# Designing a minibinder for a LuxR-type helix-turn-helix protein

The surface this binder covers combines a largely nonpolar helix face with a neighbouring glycine-containing turn and a rim of polar and charged side chains. It belongs to an HTH LuxR-type domain-containing protein from Actinomycetes, and the binder is a helical miniprotein of 86 residues.

Target sequence: MSPPARTRGSEPEAGPGPSPARPPVSRGARDLRGLTGPERETLKLVGLGLSNQEICARLHISMPTTKTHIGRLLAKLGARDRAQLVIVAYENGLVG

Starting binder: MKKKIKKILRKILKEVLKKENKEELIKAWKKFIKAFIKYSRELSGSYKEIIKYIPKLGKLSEEELKRFARIIFNTMIEDLEEKEEQ

Co-folded model of the target and the binder:
């Protein structure tokens, strides 16, 4: 009983594990659940400050595809500009 | 007009990225943010909101300050370029 970390062993170990696919995504964070995989990757890179050209290179996609992903992110997240996408990425811990 | 804004912001960003002293870095960063806010009014109000998500300056490392300056700069530049393309 002495270690304080042990007293939380039954709850925290399940939550912060290396594969948190289920519990963290069920929270009330801004609605990322409607994003496709490519859209989610694009949002993360937008939040990290990559330019559209850098996103193209990182994801191996075309500029038109990158712009399509960003347009879909704006619509799905209710963001009025790219700055709002950065804010959403930050709110969801995608930037750090 | 928008090309001029990009040039000004890039120059100020370079001054932030050059600083090797945290006091000078914070001073340059504040100048960068002041310019960012000034020019973001020509785009939308959302850019001022980004600043609310930046942790207290005294708690950020030099690398974090430079990283956030890059994030803010690149975000505005991409928005300006999108508006130019229409």
């Amino acid at each position: 009983m002495s270690p304080p970390a042990r007293t939380r062993g039954s709850e925290p170990e399940a939550g912060p594990g290396p594969s948190p696919a289920r519990p963290p995504v069920s929270r009330g964070a801004r609605d990322l659940r409607g994003l496709t995989g490519p859209e989610r990757e694009t949002l993360k890179l937008v939040g990290l400050g990559l330019s559209n050209q850098e996103i193209c290179a990182r994801l191996h996609i075309s500029m038109p595809t990158t712009k399509t992903h960003i347009g879909r992110l704006l619509a799905k997240l209710g963001a009025r500009d790219r700055a709002q996408l950065v804010i959403v990425a930050y709110e969801n811990g995608l930037v750090g | 007009m928008k090309k001029k804004i990009k040039k000004i912001l890039r120059k100020i960003l370079k001054e932030v990225l050059k600083k090797e002293n945290k006091e000078e870095l914070i001073k340059a960063w504040k100048k960068f943010i002041k310019a960012f806010i000034k020019y973001s009014r020509e785009l939308s109000g959302s850019y001022k909101e980004i600043i609310k998500y930046i942790p207290k300056l005294g708690k950020l490392s030099e690398e974090e300050l430079k990283r956030f300056a890059r994030i803010i700069f690149n975000t505005m530049i991409e928005d300006l370029e999108e508006k130019e393309e229409q």

All structures and binding outcomes here are computed estimates, and none has been measured. Each mutant is made from, and compared with, the template: the best design so far. Substitutions are always in the binder, and target residues are marked as such.

## 1. T75Y and E78Q

Q: T75 rests against target R82, A83 and V86. E78 touches target S51, N52 and R82 and hydrogen-bonds to the N52 backbone. True or false: T75Y with E78Q weakens predicted binding.

A: True, and greatly. The mutant cannot be placed reliably on the target. Tyrosine may overfill threonine's space, and glutamine removes a charge near target R82, so either could be responsible.

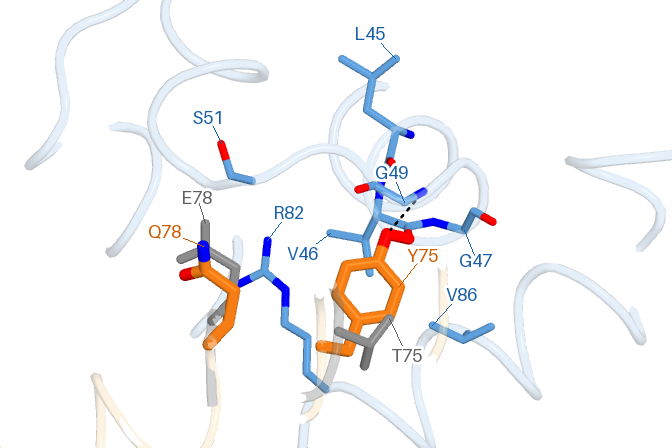
T75Y and E78Q near target S51, R82 and V86, with old side chains gray, new ones orange and target residues blue. Throughout, dashed lines are the polar contacts of just the one model drawn; some don't hold up in repeat predictions, and the text doesn't count them.

## 2. I71R and D79Y

Q: I71 lies against target L48 and G49, while D79 sits near the like-charged target D81. Should I expect I71R with D79Y to leave predicted binding intact, or change it?

A: Change it, much for the worse, with no dependable bound structure. Arginine may be ill-suited to a nonpolar contact, though the bulky tyrosine could also interfere.

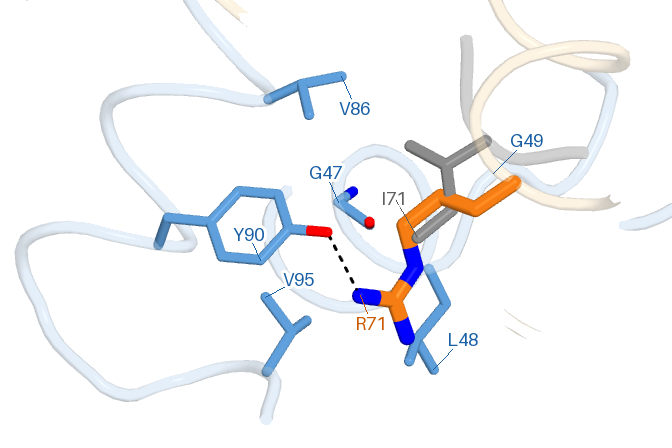
I71R beside target L48, G49 and V86.

## 3. I71T and E78D

Q: Could shortening both I71, against target L48 and G49, and E78, against target S51, N52 and R82, through I71T and E78D cost the binder some predicted grip?

A: Yes, the grip loosens, and the binder's position becomes uncertain. Threonine offers less nonpolar surface, and aspartate keeps the charge but may fall short of glutamate's partners.

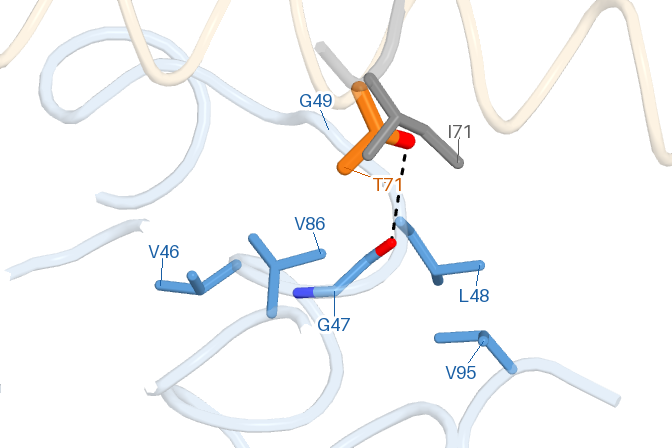
I71T beside target L48, G49 and V86.

## 4. F68Y and D79V

Q: F68 leans on target Y90, and D79 is close to target D81. True or false: F68Y with D79V makes a weaker predicted binder.

A: True, and no trustworthy arrangement emerges. Removing a possible charge repulsion is not enough here. The added hydroxyl may fit poorly, or the aspartate may be useful.

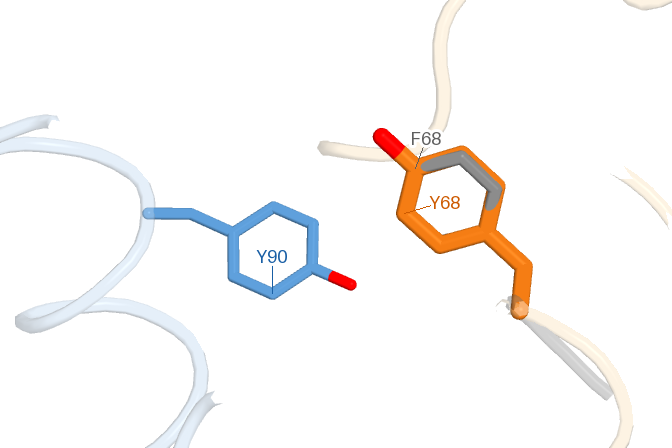
F68Y beside target Y90.

## 5. L13Y

Q: L13, in the binder's first helix, has no lasting contact with the target. Should I expect L13Y to preserve predicted binding, or change it?

A: Change it, for the better, so this mutant becomes the template. Y13 also stays clear of the target, but binder R70 gains a salt bridge to target E54. Any effect is presumably indirect, perhaps through how the binder's helices settle together.

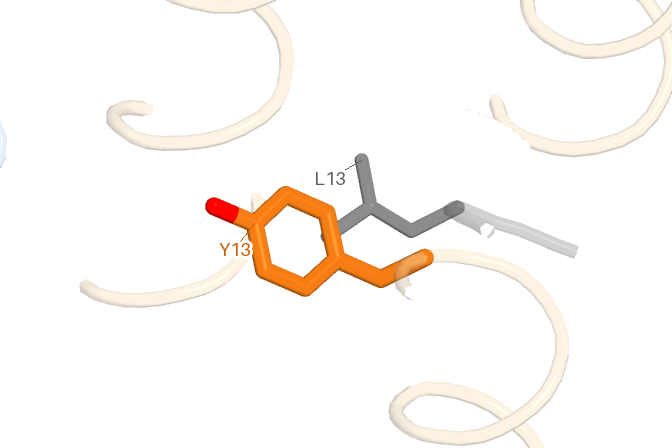
L13Y, with no target residue near enough to be drawn.

## 6. I50F and D79R

Q: I50 nestles against target A83, V86 and I87. D79, still near target D81, now touches target R82 and hydrogen-bonds to its backbone. Could I50F with D79R loosen the predicted grip?

A: Yes, severely, leaving no credible bound structure. Arginine might seem a good partner for target D81, but it probably gives up the backbone bond and brings positive charge near target R82. The phenylalanine's share of the loss is unknown.

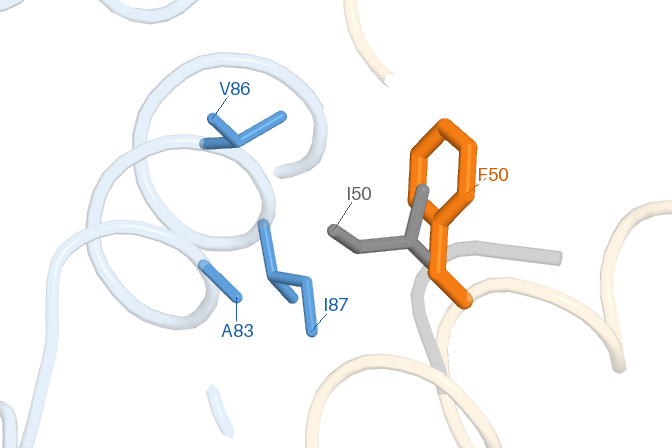
I50F beside target A83, V86 and I87.

## 7. N74L

Q: N74 hydrogen-bonds to the backbone of target G49. True or false: N74L weakens predicted binding.

A: True, and the binder's placement is unresolved. Leucine is similar in size but its side chain cannot hydrogen-bond, which suggests that this turn of the target needs a polar partner.

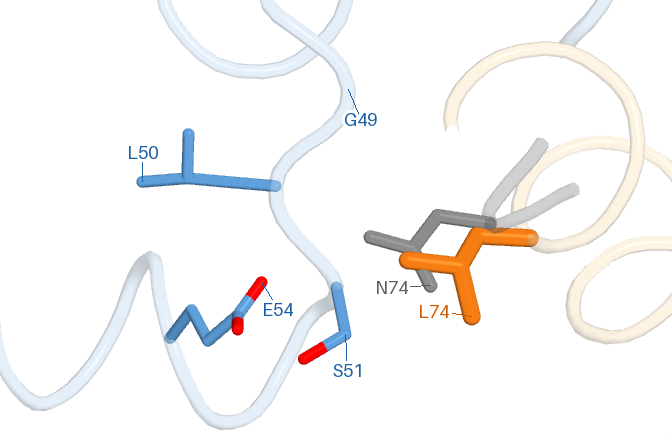
N74L near target G49, L50, S51 and E54.

## 8. I50L

Q: I50 contacts target A83, V86 and I87. Should I expect its isomer, through I50L, to leave predicted binding intact, or change it?

A: Change it, for the better, and I50L joins the template. Leucine keeps target V86 and I87 but leaves A83, and binder F68 loses target Y90. These contacts do not explain the gain, though leucine's greater preference for helices may help.

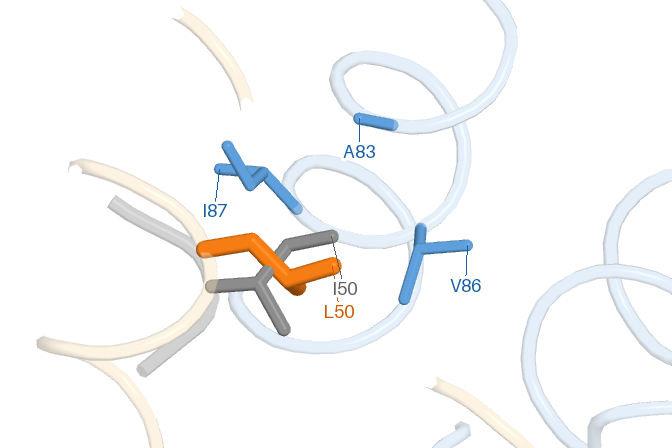
I50L beside target A83, V86 and I87.

## 9. P55Q and E78Q

Q: P55 is in a loop with no regular target contact. E78 touches target S51, N52 and R82, bonding to both the backbone and side chain of N52. Could P55Q with E78Q cost some predicted grip?

A: Yes, the grip loosens. Q78 keeps the backbone bond but loses the side-chain bond and target S51, while binder T75 slips off target V86. Glutamine looks an incomplete stand-in for glutamate, although losing the proline may also matter.

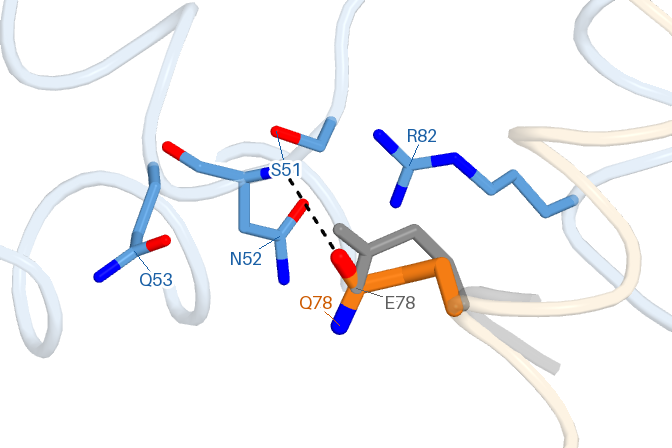
E78Q near target S51, N52 and R82.

## 10. E49D

Q: E49 hydrogen-bonds to target Q84 and rests on target I87. True or false: E49D makes a weaker predicted binder.

A: False; binding barely shifts, and the template keeps E49. Aspartate loses the hydrogen bond and only grazes target I87, so these contacts probably contribute little.

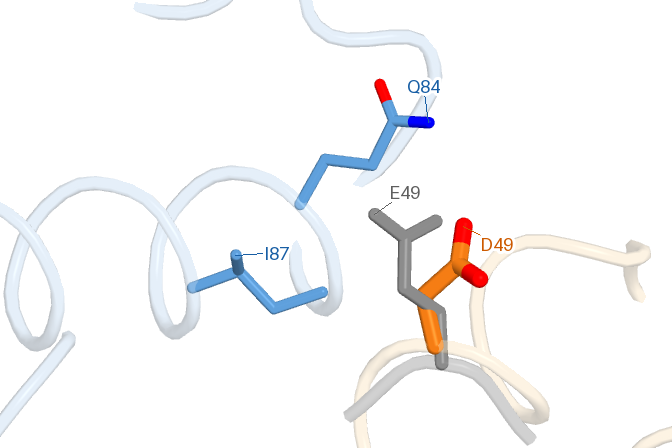
E49D beside target Q84 and I87.

## 11. E62K and R70K

Q: E62 makes no consistent target contact, and R70 forms a salt bridge with target E54. Should I expect E62K with R70K to leave predicted binding as it is, or change it?

A: Change it, for the better, and both enter the template. K70 keeps the bridge, K62 stays off the target, and binder F68 regains target Y90. Lysine evidently serves at 70, but neither substitution can be credited alone.

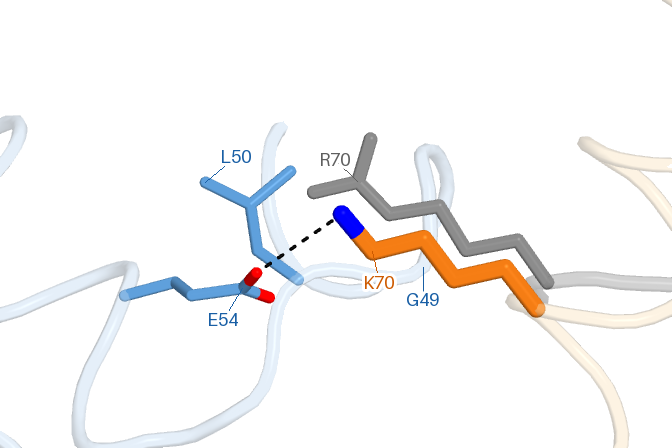
R70K near target G49, L50 and E54.

## 12. K70N

Q: K70 pairs with target E54. Could K70N cost the binder some of its predicted grip?

A: Yes, the grip loosens. Asparagine loses the salt bridge and merely brushes target L48 and G49, while binder N74 loses touch with target S51. Reaching target E54 appears to take a long, positive side chain.

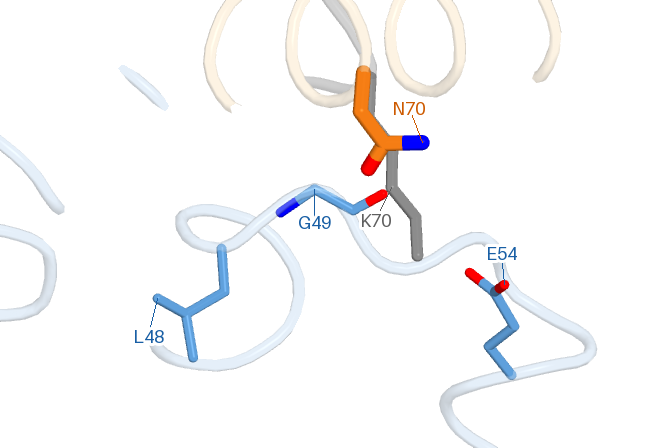
K70N near target L48, G49 and E54.

## 13. M1Q and G45P

Q: M1 has no sustained target contact, and G45 only skims target R80. True or false: M1Q with G45P weakens predicted binding.

A: False, it strengthens, and both are carried forward. Neither new residue holds onto the target, and binder S46 and E49 loosen their ties to target Q84, so contacts offer no explanation. Proline may steady the start of the binder's third helix.

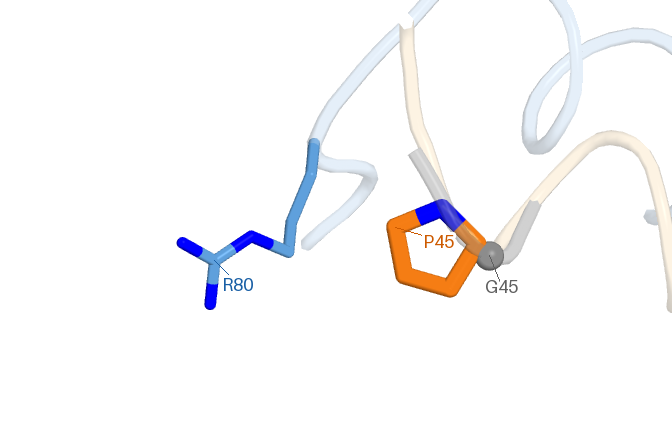
G45P near target R80.

## 14. K70Q and E78T

Q: K70 touches target G49 and bridges to target E54, while E78 engages target S51, N52 and R82. Should I expect K70Q with E78T to leave predicted binding intact, or change it?

A: Change it, greatly for the worse. Q70 just grazes target G49, T78 keeps only target R82, and binder D79 loses its backbone bond to that arginine. Giving up the salt bridge and the bonds to target N52 together probably explains the large drop.

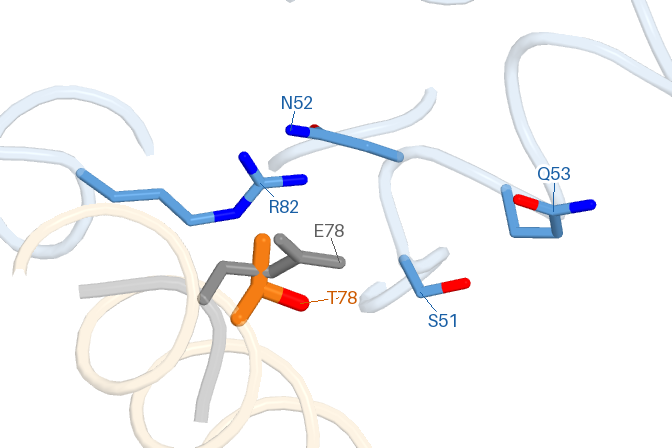
E78T near target S51, N52 and R82.

## 15. I71M and E78R

Q: I71 sits against target L48 and G49, and E78 bonds to target N52 beside target R82. Could I71M with E78R cost some predicted grip?

A: Yes, a great deal. M71 reaches target G49, V86 and Y90, but R78 loses the hydrogen bonds and approaches the positive target K67 and R82. Binder E85 also loses its salt bridge to target K67. The charge reversal is the likelier cause.

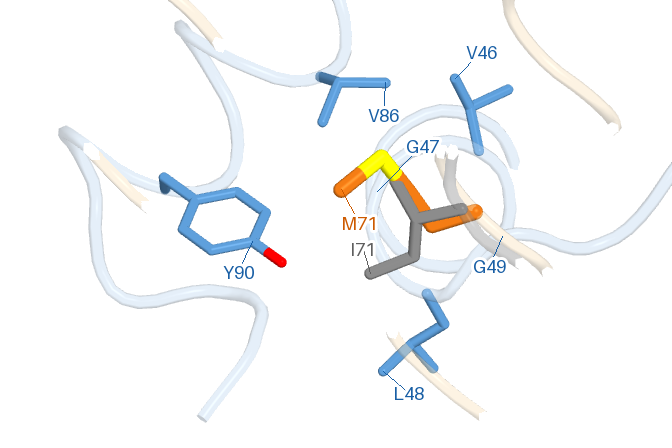
I71M among target L48, G49, V86 and Y90.

## 16. L50A and R67V

Q: Binder L50 rests on target V86 and I87, and R67 has a glancing contact with target V95. True or false: L50A with R67V weakens predicted binding.

A: True. A50 reaches only target I87, and V67 finds no steady partner. Alanine probably leaves the nonpolar patch underfilled, though valine could contribute to the loss.

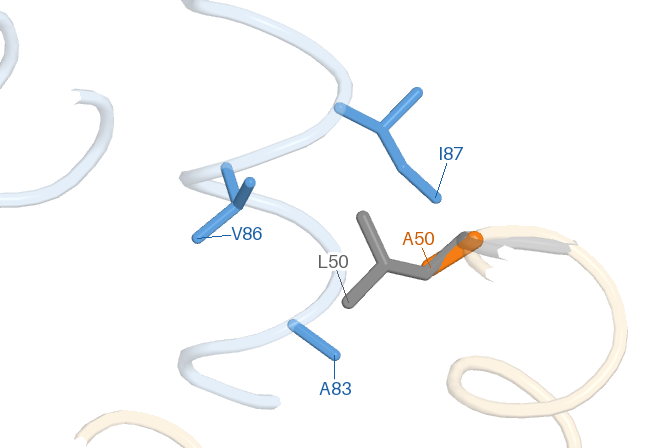
L50A beside target A83, V86 and I87.

## 17. L50Y and Y53H

Q: Binder L50 covers target V86 and I87. Y53 lies against target I87, Y90 and E91 and hydrogen-bonds to E91. Should I expect L50Y with Y53H to leave predicted binding intact, or change it?

A: Leave it about intact, and the template stands. Y50 adds target A83, while H53 keeps target I87 and Y90 but loses E91. A gain may offset a loss. An aromatic ring can apparently fit at 50, which points toward D79R as the problem in mutant 6.

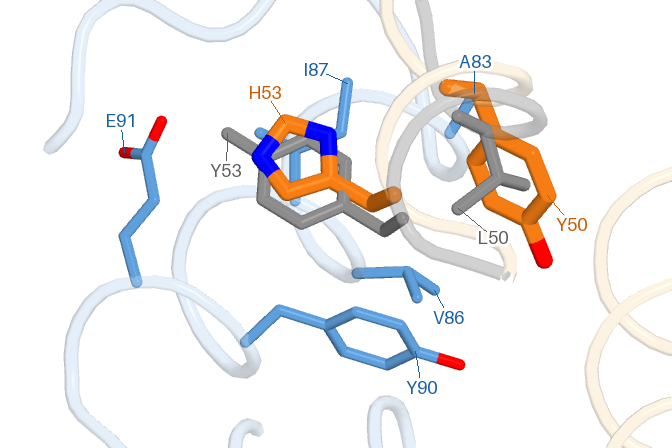
L50Y and Y53H along target A83, V86, I87, Y90 and E91.

## 18. E49F and D79K

Q: E49 touches target I87 near the like-charged target E91. D79, near target D81, bonds to the backbone of target R82. Could E49F with D79K loosen the predicted grip?

A: Yes, sharply. F49 still touches target I87, but K79 makes no lasting contact, and binder L50 loses target I87. Aspartate's backbone bond may be worth more than relief from like charges, though the phenylalanine could also disturb the fit.

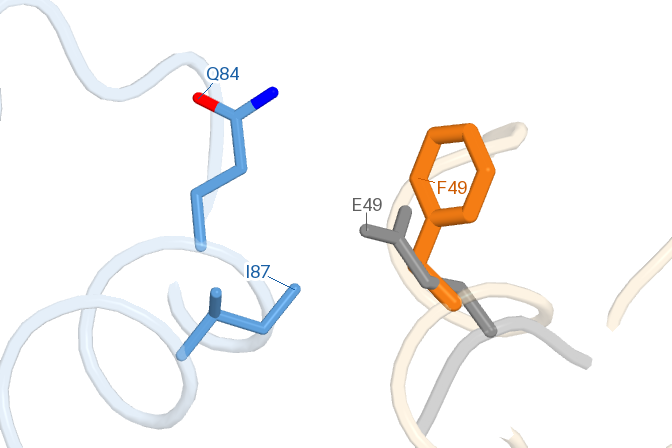
E49F beside target Q84 and I87.

## 19. I33L, L57P, R67S and I71V

Q: I33 and L57 have no steady target partners, R67 grazes target V95, and I71 meets target L48 and G49. True or false: I33L, L57P, R67S and I71V together weaken predicted binding.

A: False, it strengthens, and all are kept. V71 touches target G49 and V86, and S67 meets target P18, while L33 and P57 stay off the interface. Binder L50 gains target Y90, and Y53 gains target P20 and a backbone-to-backbone hydrogen bond with target A21. Smaller side chains may make room for this proline-rich loop, but no substitution is isolated.

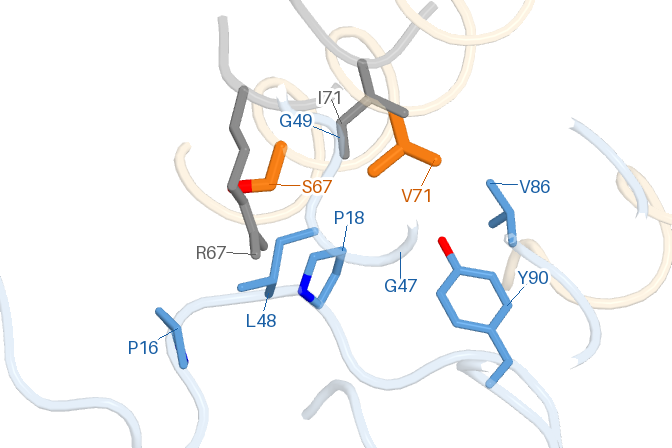
I71V and R67S near target P18, G49, V86 and Y90.

## The resulting design

Mutant 19 is the best overall, with a confidently modelled interface and far better predicted binding than the start. It carries M1Q, L13Y, I33L, G45P, I50L, L57P, E62K, R67S, R70K and I71V.

Final binder: QKKKIKKILRKIYKEVLKKENKEELIKAWKKFLKAFIKYSRELSPSYKELIKYIPKPGKLSKEELKSFAKVIFNTMIEDLEEKEEQ

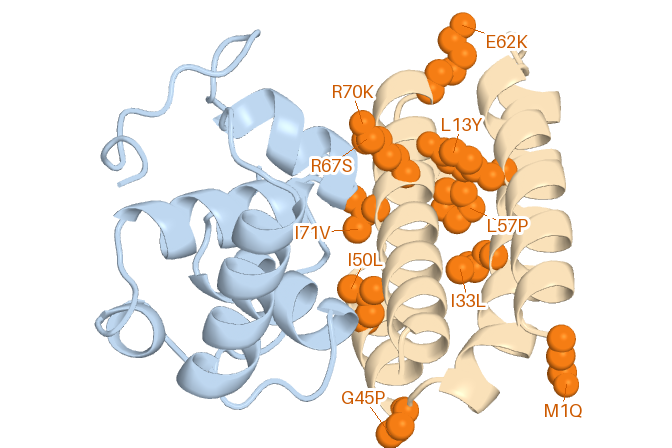
The final complex, with the target pale blue, the binder pale orange and side chains that differ from the start as orange spheres.

## What this target wants

The predictions favor nonpolar cover over target A83, V86, I87 and Y90: leucine at binder 50, tyrosine at 53, and compact valine at 71 and threonine at 75. In the final model, binder Y53, S67 and F68 also meet the target's proline-rich loop, though the value of those contacts is not tested separately.

Around this patch, they favor specific polar partners: asparagine at binder 74 for the target G49 backbone, lysine at 70 for target E54, glutamate at 78 for target N52, and aspartate at 79 for the target R82 backbone. Every mutant altering 78 or 79 fares worse, although each also carries another substitution.

They argue against leucine at binder 74, a short neutral residue at 70 and, less certainly, positive charge at 78 or 79, alanine at 50, or polar residues at 71. Binder 49 tolerates shortening, and positions off the interface, such as 13, can still improve predicted binding.